The target was ATP synthase subunit delta from Bacillales.

Target sequence: MSSGVAKRYARALFEVAKERGLIEQIESELKDIVAAVESNQELGKILTHNQISIESKEQLLKDLFGAHVAAETLNFLSVLIDNGREHELGEIATAYVAMANEARGVADAVVTTAKPLGEEEVNELAAQFGKKVNKTLRVQTVVDPAILGGVVVRIGDRLYDGSIKRKLEQFAHQ

Starting binder: HHYTPEELKNLKLELKFNPDIQALKDAMKHESPEVVKQMYLKILEEIIAEVEDSELRAKLQKKLFKAYVEYLIENQ

Folding the sequences together gives this model.
Amino acid sequence: MSSGVAKRYARALFEVAKERGLIEQIESELKDIVAAVESNQELGKILTHNQISIESKEQLLKDLFGAHVAAETLNFLSVLIDNGREHELGEIATAYVAMANEARGVADAVVTTAKPLGEEEVNELAAQFGKKVNKTLRVQTVVDPAILGGVVVRIGDRLYDGSIKRKLEQFAHQ
Amino acid sequence: HHYTPEELKNLKLELKFNPDIQALKDAMKHESPEVVKQMYLKILEEIIAEVEDSELRAKLQKKLFKAYVEYLIENQ
């Protein structure tokens, strides 16, 4: 999971976002910024370079993102640079997204089956497992014929493996 | 203790002419230090929003935001 430092920064940003009604907007903006930094090695190197001034790094971020993000998001990036925490951006974004999900009463779920599910079947599984975990599930489906049949549901770090493959493996070890 | 709109107006005027948190602490002596600091930051945000020069306003808003985030980080 993320470091304690990353969680503290994410918590602070989340509290500001909650106070200002910007939780989802800032979530989306953080994801976009992280994606841009991860897809461009030179940007990541510039942001973490100890010979480049804080002012230059902040101006670069303003030039790249300033027209596309809330002032809160841009100013938070400045806090990270000021405090030498720009390396933590990815972990901070991950922690922020987890906090946003918790506030919505939502959990991300990955449902794996051997053959594609219809929309009605996905909705039924989402409702069934949503009740088990007391959350609204946001479901992504994956088709993996290797499980042979049944269903595997991953919700966060929990795994509900009802696959035929697992049942056969359990019989093999008896 | 709930603060009336007139009490908040008077606190804002006092902070505008004397931006010392001690005056706010005295006026809100029955509140926790955390509530006093949050009120102080919100009143400063309102004062800065009234600055007509947009460049100066943005600069001050950035300074206040950084101070507030650092406060939140330190008090977890």

None of these binders was made or tested, so all structures and binding effects are predictions.

With F65K, Y68N and I73W applied to the starting binder, predicted binding was reduced. In the binder's third helix, Phe65 had packed against target Glu72, Asn75 and Phe76, Tyr68 against target Val16 and Glu19, and Ile73 against target Arg8 and Tyr9. The candidate had no reliable pose, and no one substitution could be blamed.

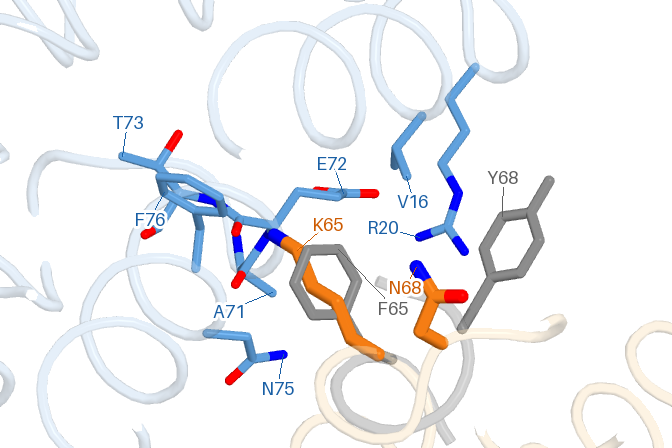
F65K and Y68N are overlaid on the earlier pose near target Val16, Glu72 and Phe76, with old side chains gray, new ones orange and target residues blue. Here and below, any dashes link polar atoms that lie close in one sampled model; the discussion ignores those that don't recur across predictions.

F65N alone sent predicted binding sharply downward. Asparagine is smaller and more polar than phenylalanine, and probably could not replace the ring's packing against target Phe76 and its neighbors.

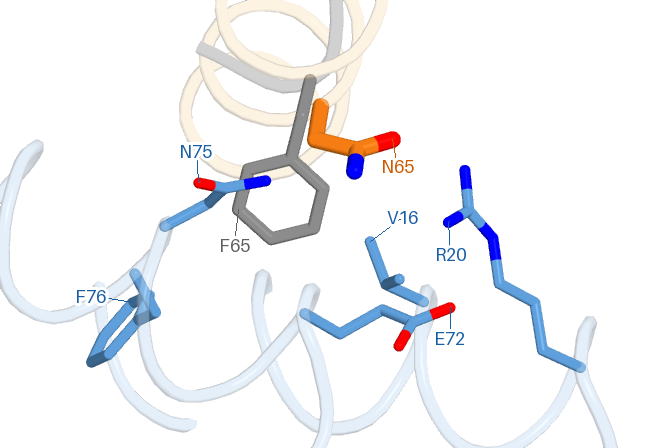
F65N is overlaid on the earlier pose beside target Glu72, Asn75 and Phe76.

The computed affinity of the K42Y, E45H and Y68N candidate came out far behind the parent sequence, still the starting binder. Binder Lys42 had made no lasting contact, but Glu45, also in the second helix, had formed a salt bridge with target Arg20, and binder Tyr68 had hydrogen-bonded to target Glu19. Losing either interaction, or the tyrosine's packing, may have mattered.

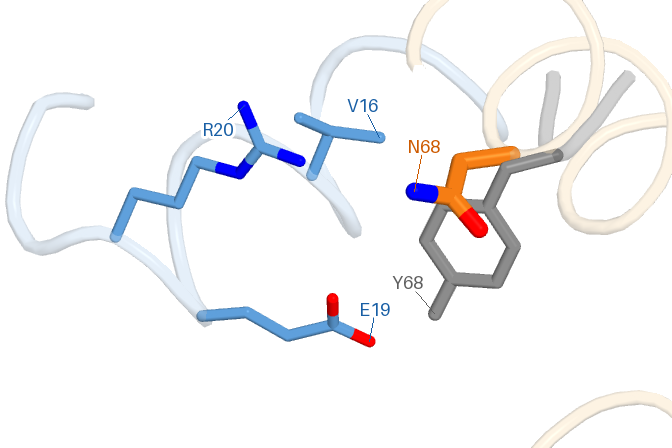
Y68N is overlaid on the earlier pose near target Val16, Glu19 and Arg20.

With T4S, A67V and E70M applied, modelled binding was enhanced, and this candidate became the parent sequence. Binder positions 4, in a loop, and 67, in the third helix, made no persistent contact before or after. Where Glu70 had only grazed target Asn83, Met70 packed against it, and binder Ile73 gained contact with target Ala12. A flexible, uncharged side chain plausibly suited position 70, although E70M was never tried alone.

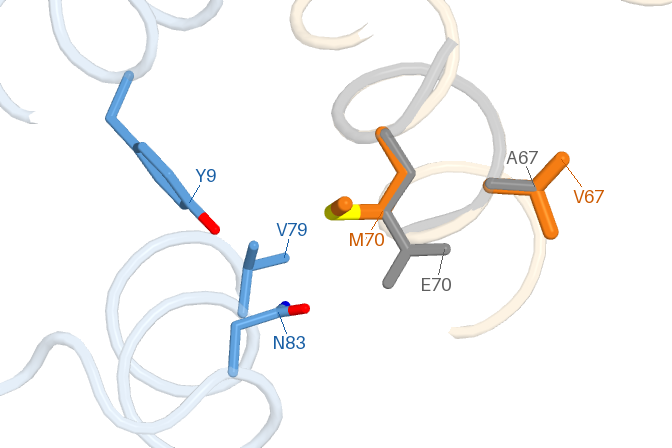
E70M and A67V are shown with target Tyr9, Val79 and Asn83.

For K62Y, M70S and I73Q, the predicted direction of binding was steeply downward. Binder Lys62 had formed a salt bridge with target Glu58 and rested against target Asn75, and tyrosine lacks the charge for that bridge. Serine shortened the side chain that had reached target Asn83, while glutamine added polarity where isoleucine had met target Arg8, Tyr9 and Ala12. Without a dependable pose, these remained possible causes.

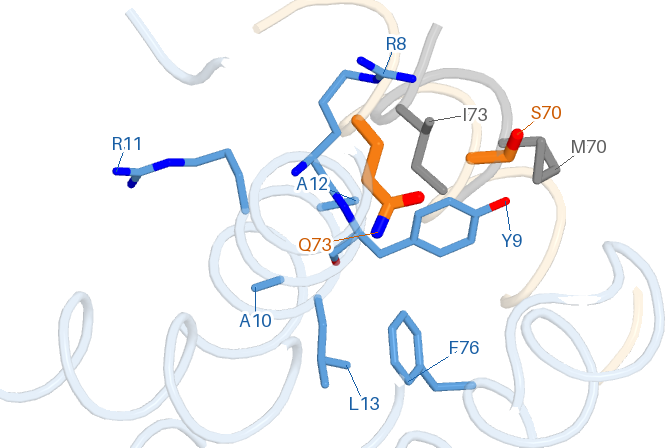
I73Q and M70S are overlaid on the earlier pose near target Arg8, Tyr9 and Ala12.

The L72G candidate fell far behind the parent sequence in predicted affinity. Leu72, in the binder's third helix, had covered target Ala12. Glycine offers no side chain for packing and tends to destabilize helices, and either effect could explain the loss.

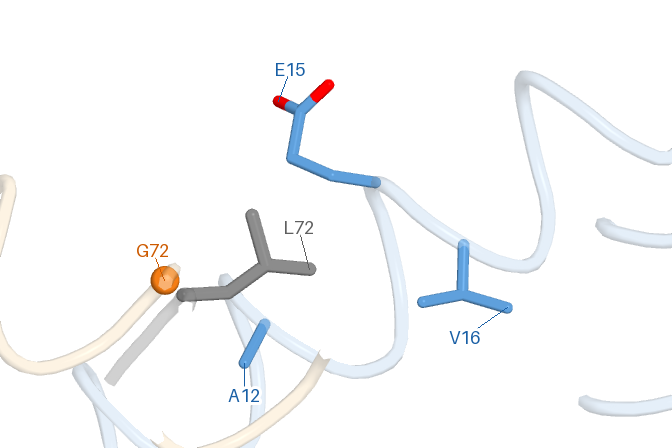
L72G is shown with target Ala12, Glu15 and Val16.

With K62R, K66H and Q76I applied, binding was expected to be greatly reduced. Binder Lys66 had formed salt bridges with target Glu58 and Asp82 while lying against target Ser78 and Val79, a role that a shorter, mostly neutral histidine would probably fill poorly. The binder's terminal Gln76 had hydrogen-bonded to the backbone of target Arg8, which an isoleucine side chain cannot do. Arginine kept the charge at position 62, but its separate effect was unknown.

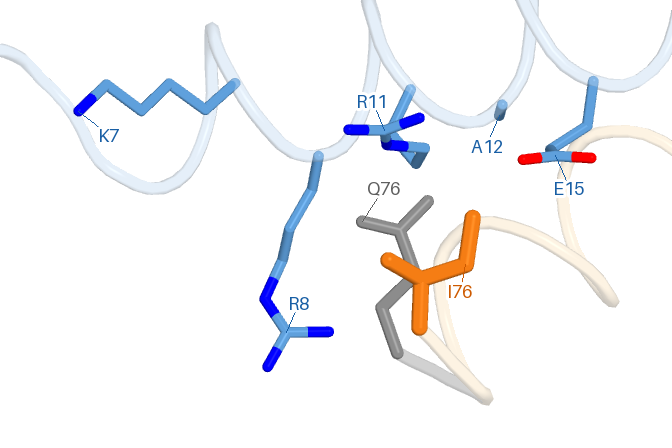
Q76I is shown with target Arg8, Arg11 and Ala12.

F65N, V69L and Q76Y together moved predicted binding downward. The binder again lost its Phe65 ring, while larger side chains replaced Val69, which had touched target Phe76 and Val79, and Gln76, which had touched target Arg8 and Arg11. The drop was milder than for F65N alone, but a different parent sequence and an uncertain pose left the reason open.

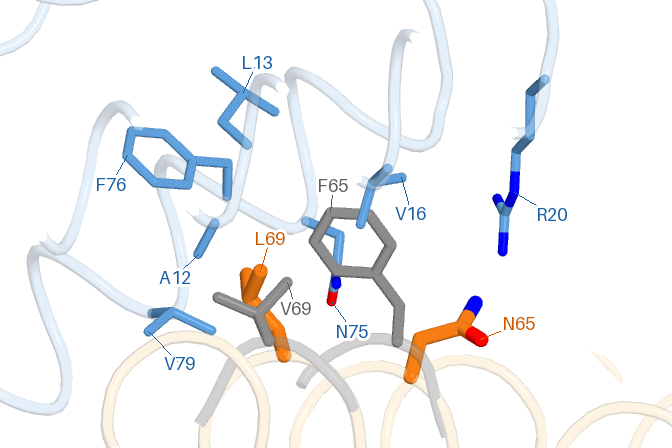
V69L and F65N are shown with target Val16, Phe76 and Val79.

The computed affinity of the S54P candidate came out about even with the parent sequence, which was retained. Neither residue at this position in the binder's third helix engaged the target steadily. Proline is often tolerated near the start of a helix, which may have applied here.

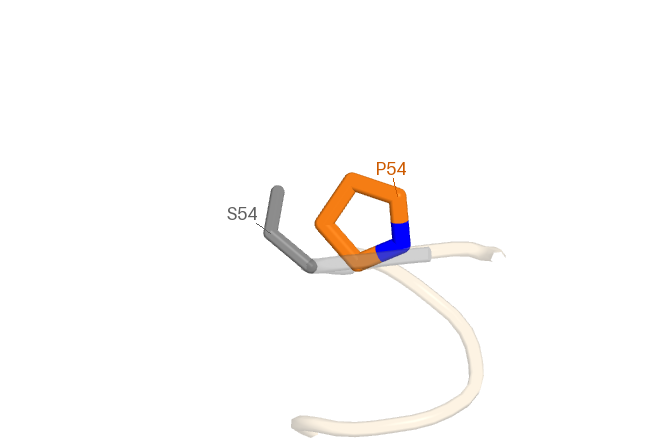
S54P is shown with no target residue close enough to draw.

With L72F applied, predicted binding was greatly reduced, and the binder could not be placed reliably. A rigid aromatic ring may have fitted poorly where leucine had met target Ala12. Taken with L72G, this suggested that the site was selective for size and shape.

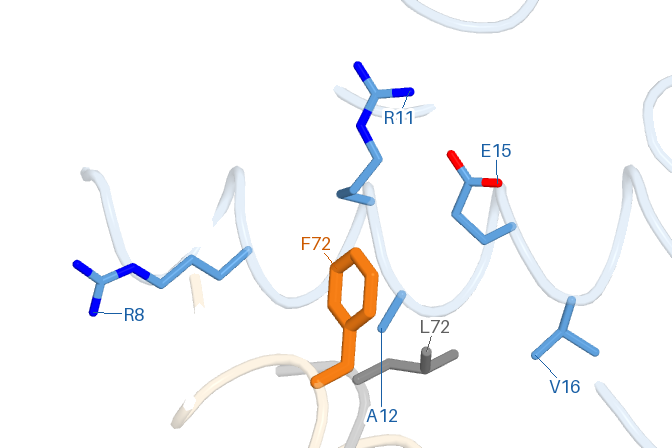
L72F is shown with target Arg11, Ala12, Glu15 and Val16.

For F65K, K66G and Y68M, modelled binding turned sharply downward. The third helix lost the rings that had met target Phe76 and Val16, along with the lysine that had paired with target Glu58 and Asp82. The combined loss of packing and charge pairing was a likely cause.

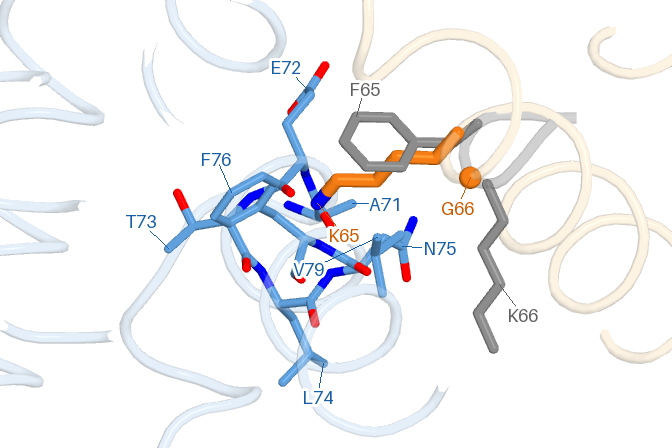
F65K and K66G are overlaid on the earlier pose near target Asn75, Phe76 and Val79.

The I48L candidate came out far ahead in predicted affinity and became the parent sequence. In the binder's second helix, Ile48 had made no stable contact, and Leu48 only brushed target Arg20. Elsewhere, binder Lys37 gained packing against target Glu19, binder Leu44 against target Arg20, and binder Phe65 against target Val79, while binder Glu45 lost its salt bridge to Arg20. Leucine branches farther from the backbone than isoleucine and favors helices more, so it may have helped indirectly, by letting the helices settle differently against the target.

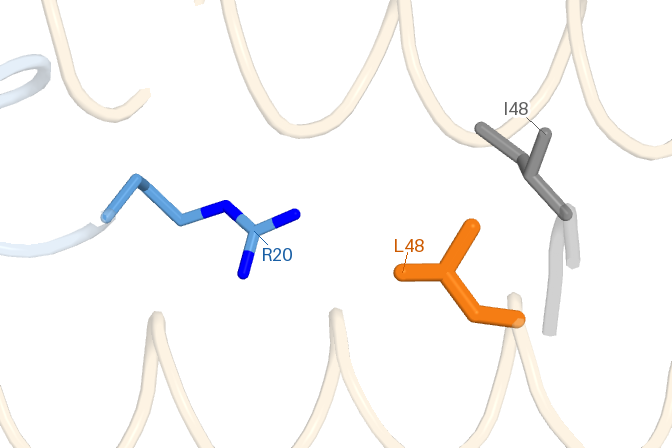
I48L is shown near target Arg20, with the old binder overlaid on the new pose.

With Y68D, M70Y and I73N applied, computed binding was greatly reduced. Aspartate put a negative charge where binder Tyr68 had met target Glu19, possibly causing repulsion. Asparagine replaced the isoleucine lying against target Tyr9 and Ala12, and tyrosine added bulk near target Asn83. No trustworthy pose emerged to distinguish these effects.

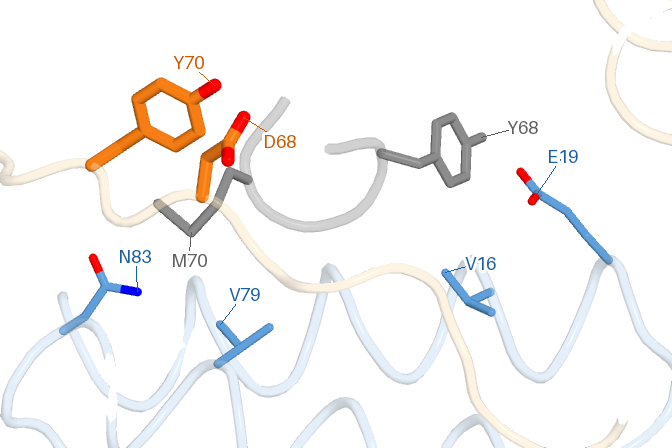
M70Y and Y68D are overlaid on the earlier pose near target Val16, Glu19 and Asn83.

L44V, E55N and V69A moved predicted binding in no clear direction and were not kept. Binder Val44 still packed against target Arg20, but binder position 55 lost a salt bridge to target Lys62, and Ala69 only skimmed target Ala12 and Val79. New packing of binder Leu41 against target Glu19 and Arg20, and of binder Phe65 against target Val16, may have offset those losses.

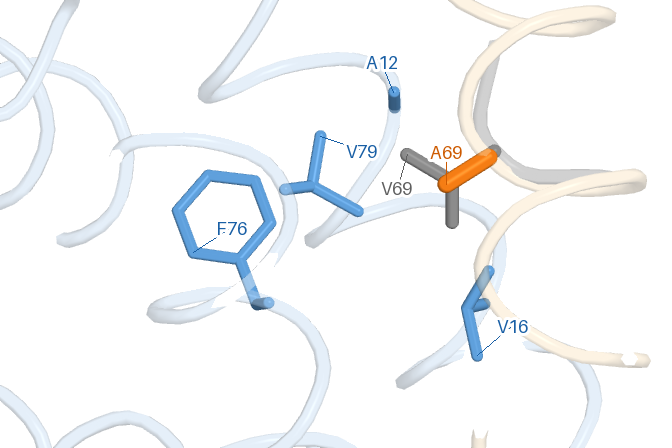
V69A is shown with target Ala12, Val16, Phe76 and Val79.

The L8Q, L41Q and Q61G candidate came out roughly even in modelled affinity, leaving the parent sequence unchanged. Binder position 8, in the first helix, had no regular contact either way. Binder positions 41 and 61 had been marginal and kept only glancing contacts with target Glu19 and Asn75, respectively, so there was probably little to lose.

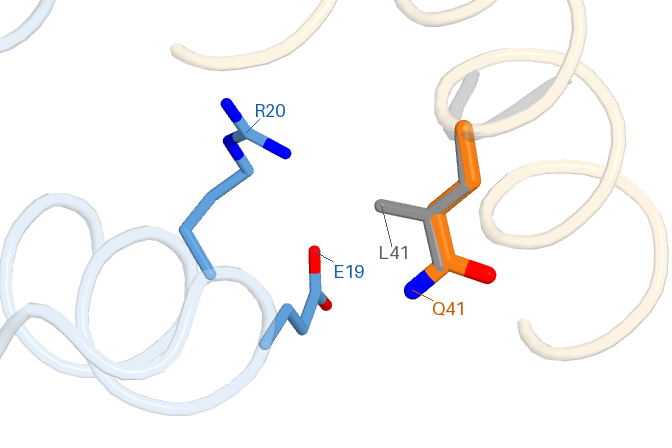
L41Q is shown with target Glu19 and Arg20.

With F65H, M70Y and L72Y applied, predicted binding was greatly reduced. Histidine offered a smaller, more polar ring to target Phe76 and Val79, and tyrosine replaced the flexible methionine beside target Asn83. The tyrosine at binder position 72 may have repeated the poor fit inferred for L72F.

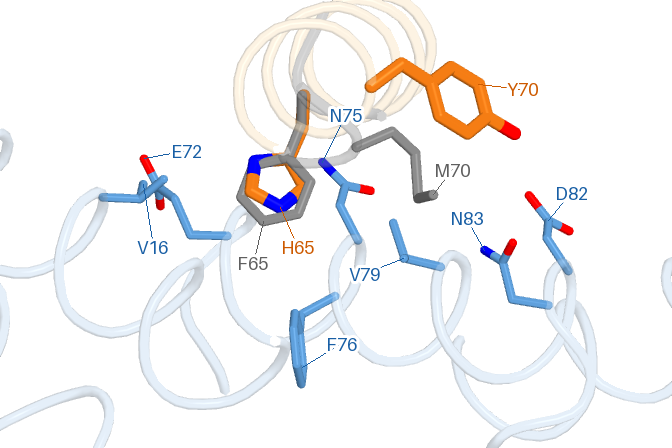
F65H and M70Y are overlaid on the earlier pose near target Phe76, Val79 and Asn83.

For K37G, L44D and K62L, the predicted direction of binding was downward. Binder Gly37 scarcely reached target Glu19, and binder Asp44 gained a salt bridge to target Arg20 but sat near the like charge of target Glu72. Binder Leu62 packed against target Asn75 and Ser78 without pairing with target Glu58. Binder Lys66 also lost its bridge to Glu58 and its packing against target Ser78 and Val79. These losses apparently outweighed the gains, which included binder Leu41 meeting target Arg20.

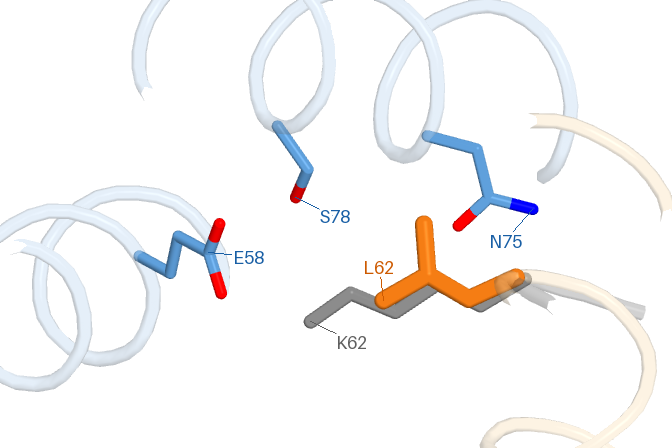
K62L is shown with target Glu58, Asn75 and Ser78.

The computed affinity of the A49K, Y71F and I73K candidate came out far behind the parent sequence. Binder Ala49 and Tyr71 had made no sustained target contact, whereas Ile73 had packed against target Tyr9 and Ala12. A charge in that nonpolar contact was a plausible cause, though the other substitutions could have disturbed the binder's fold.

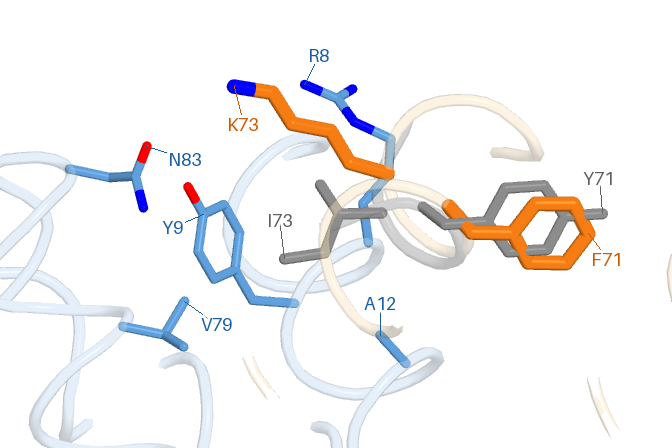
I73K and Y71F are overlaid on the earlier pose near target Arg8, Tyr9 and Ala12.

The best design overall carried T4S, I48L, A67V and E70M. It had a confidently modelled interface and was predicted to bind far better than the starting binder.

Final binder: HHYSPEELKNLKLELKFNPDIQALKDAMKHESPEVVKQMYLKILEEILAEVEDSELRAKLQKKLFKVYVMYLIENQ

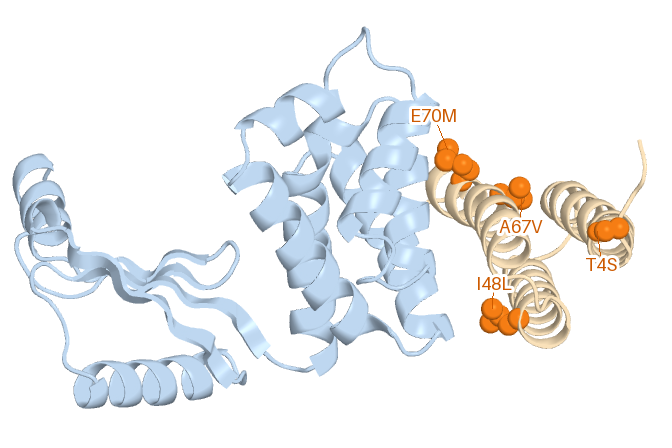
The final complex is shown with the target pale blue, the binder pale orange and the side chains that differ from the start as orange spheres.

The predictions favored an interface carried by the binder's third helix. It presented aromatic rings at Phe65, against target Phe76 and Val79, and at Tyr68, against target Val16 with a hydrogen bond to target Glu19. Aliphatic Leu72 and Ile73 covered target Ala12, with Ile73 also reaching target Tyr9. Positively charged Lys62 and Lys66 faced the acidic patch of target Glu58 and Asp82, and uncharged Met70 met target Asn83. In the second helix, leucine was favored over isoleucine at position 48, with binder Lys37 and Leu44 packing against target Glu19 and Arg20, respectively.

Single substitutions supported the preferences at binder positions 48, 65 and 72, while the others rested on contacts and combined changes. The predictions disfavored polar replacements for Phe65 and either glycine or an aromatic ring at position 72. Less directly, they argued against removing the Tyr68 ring, making position 73 polar or charged, or giving up the positive charges at positions 62 and 66.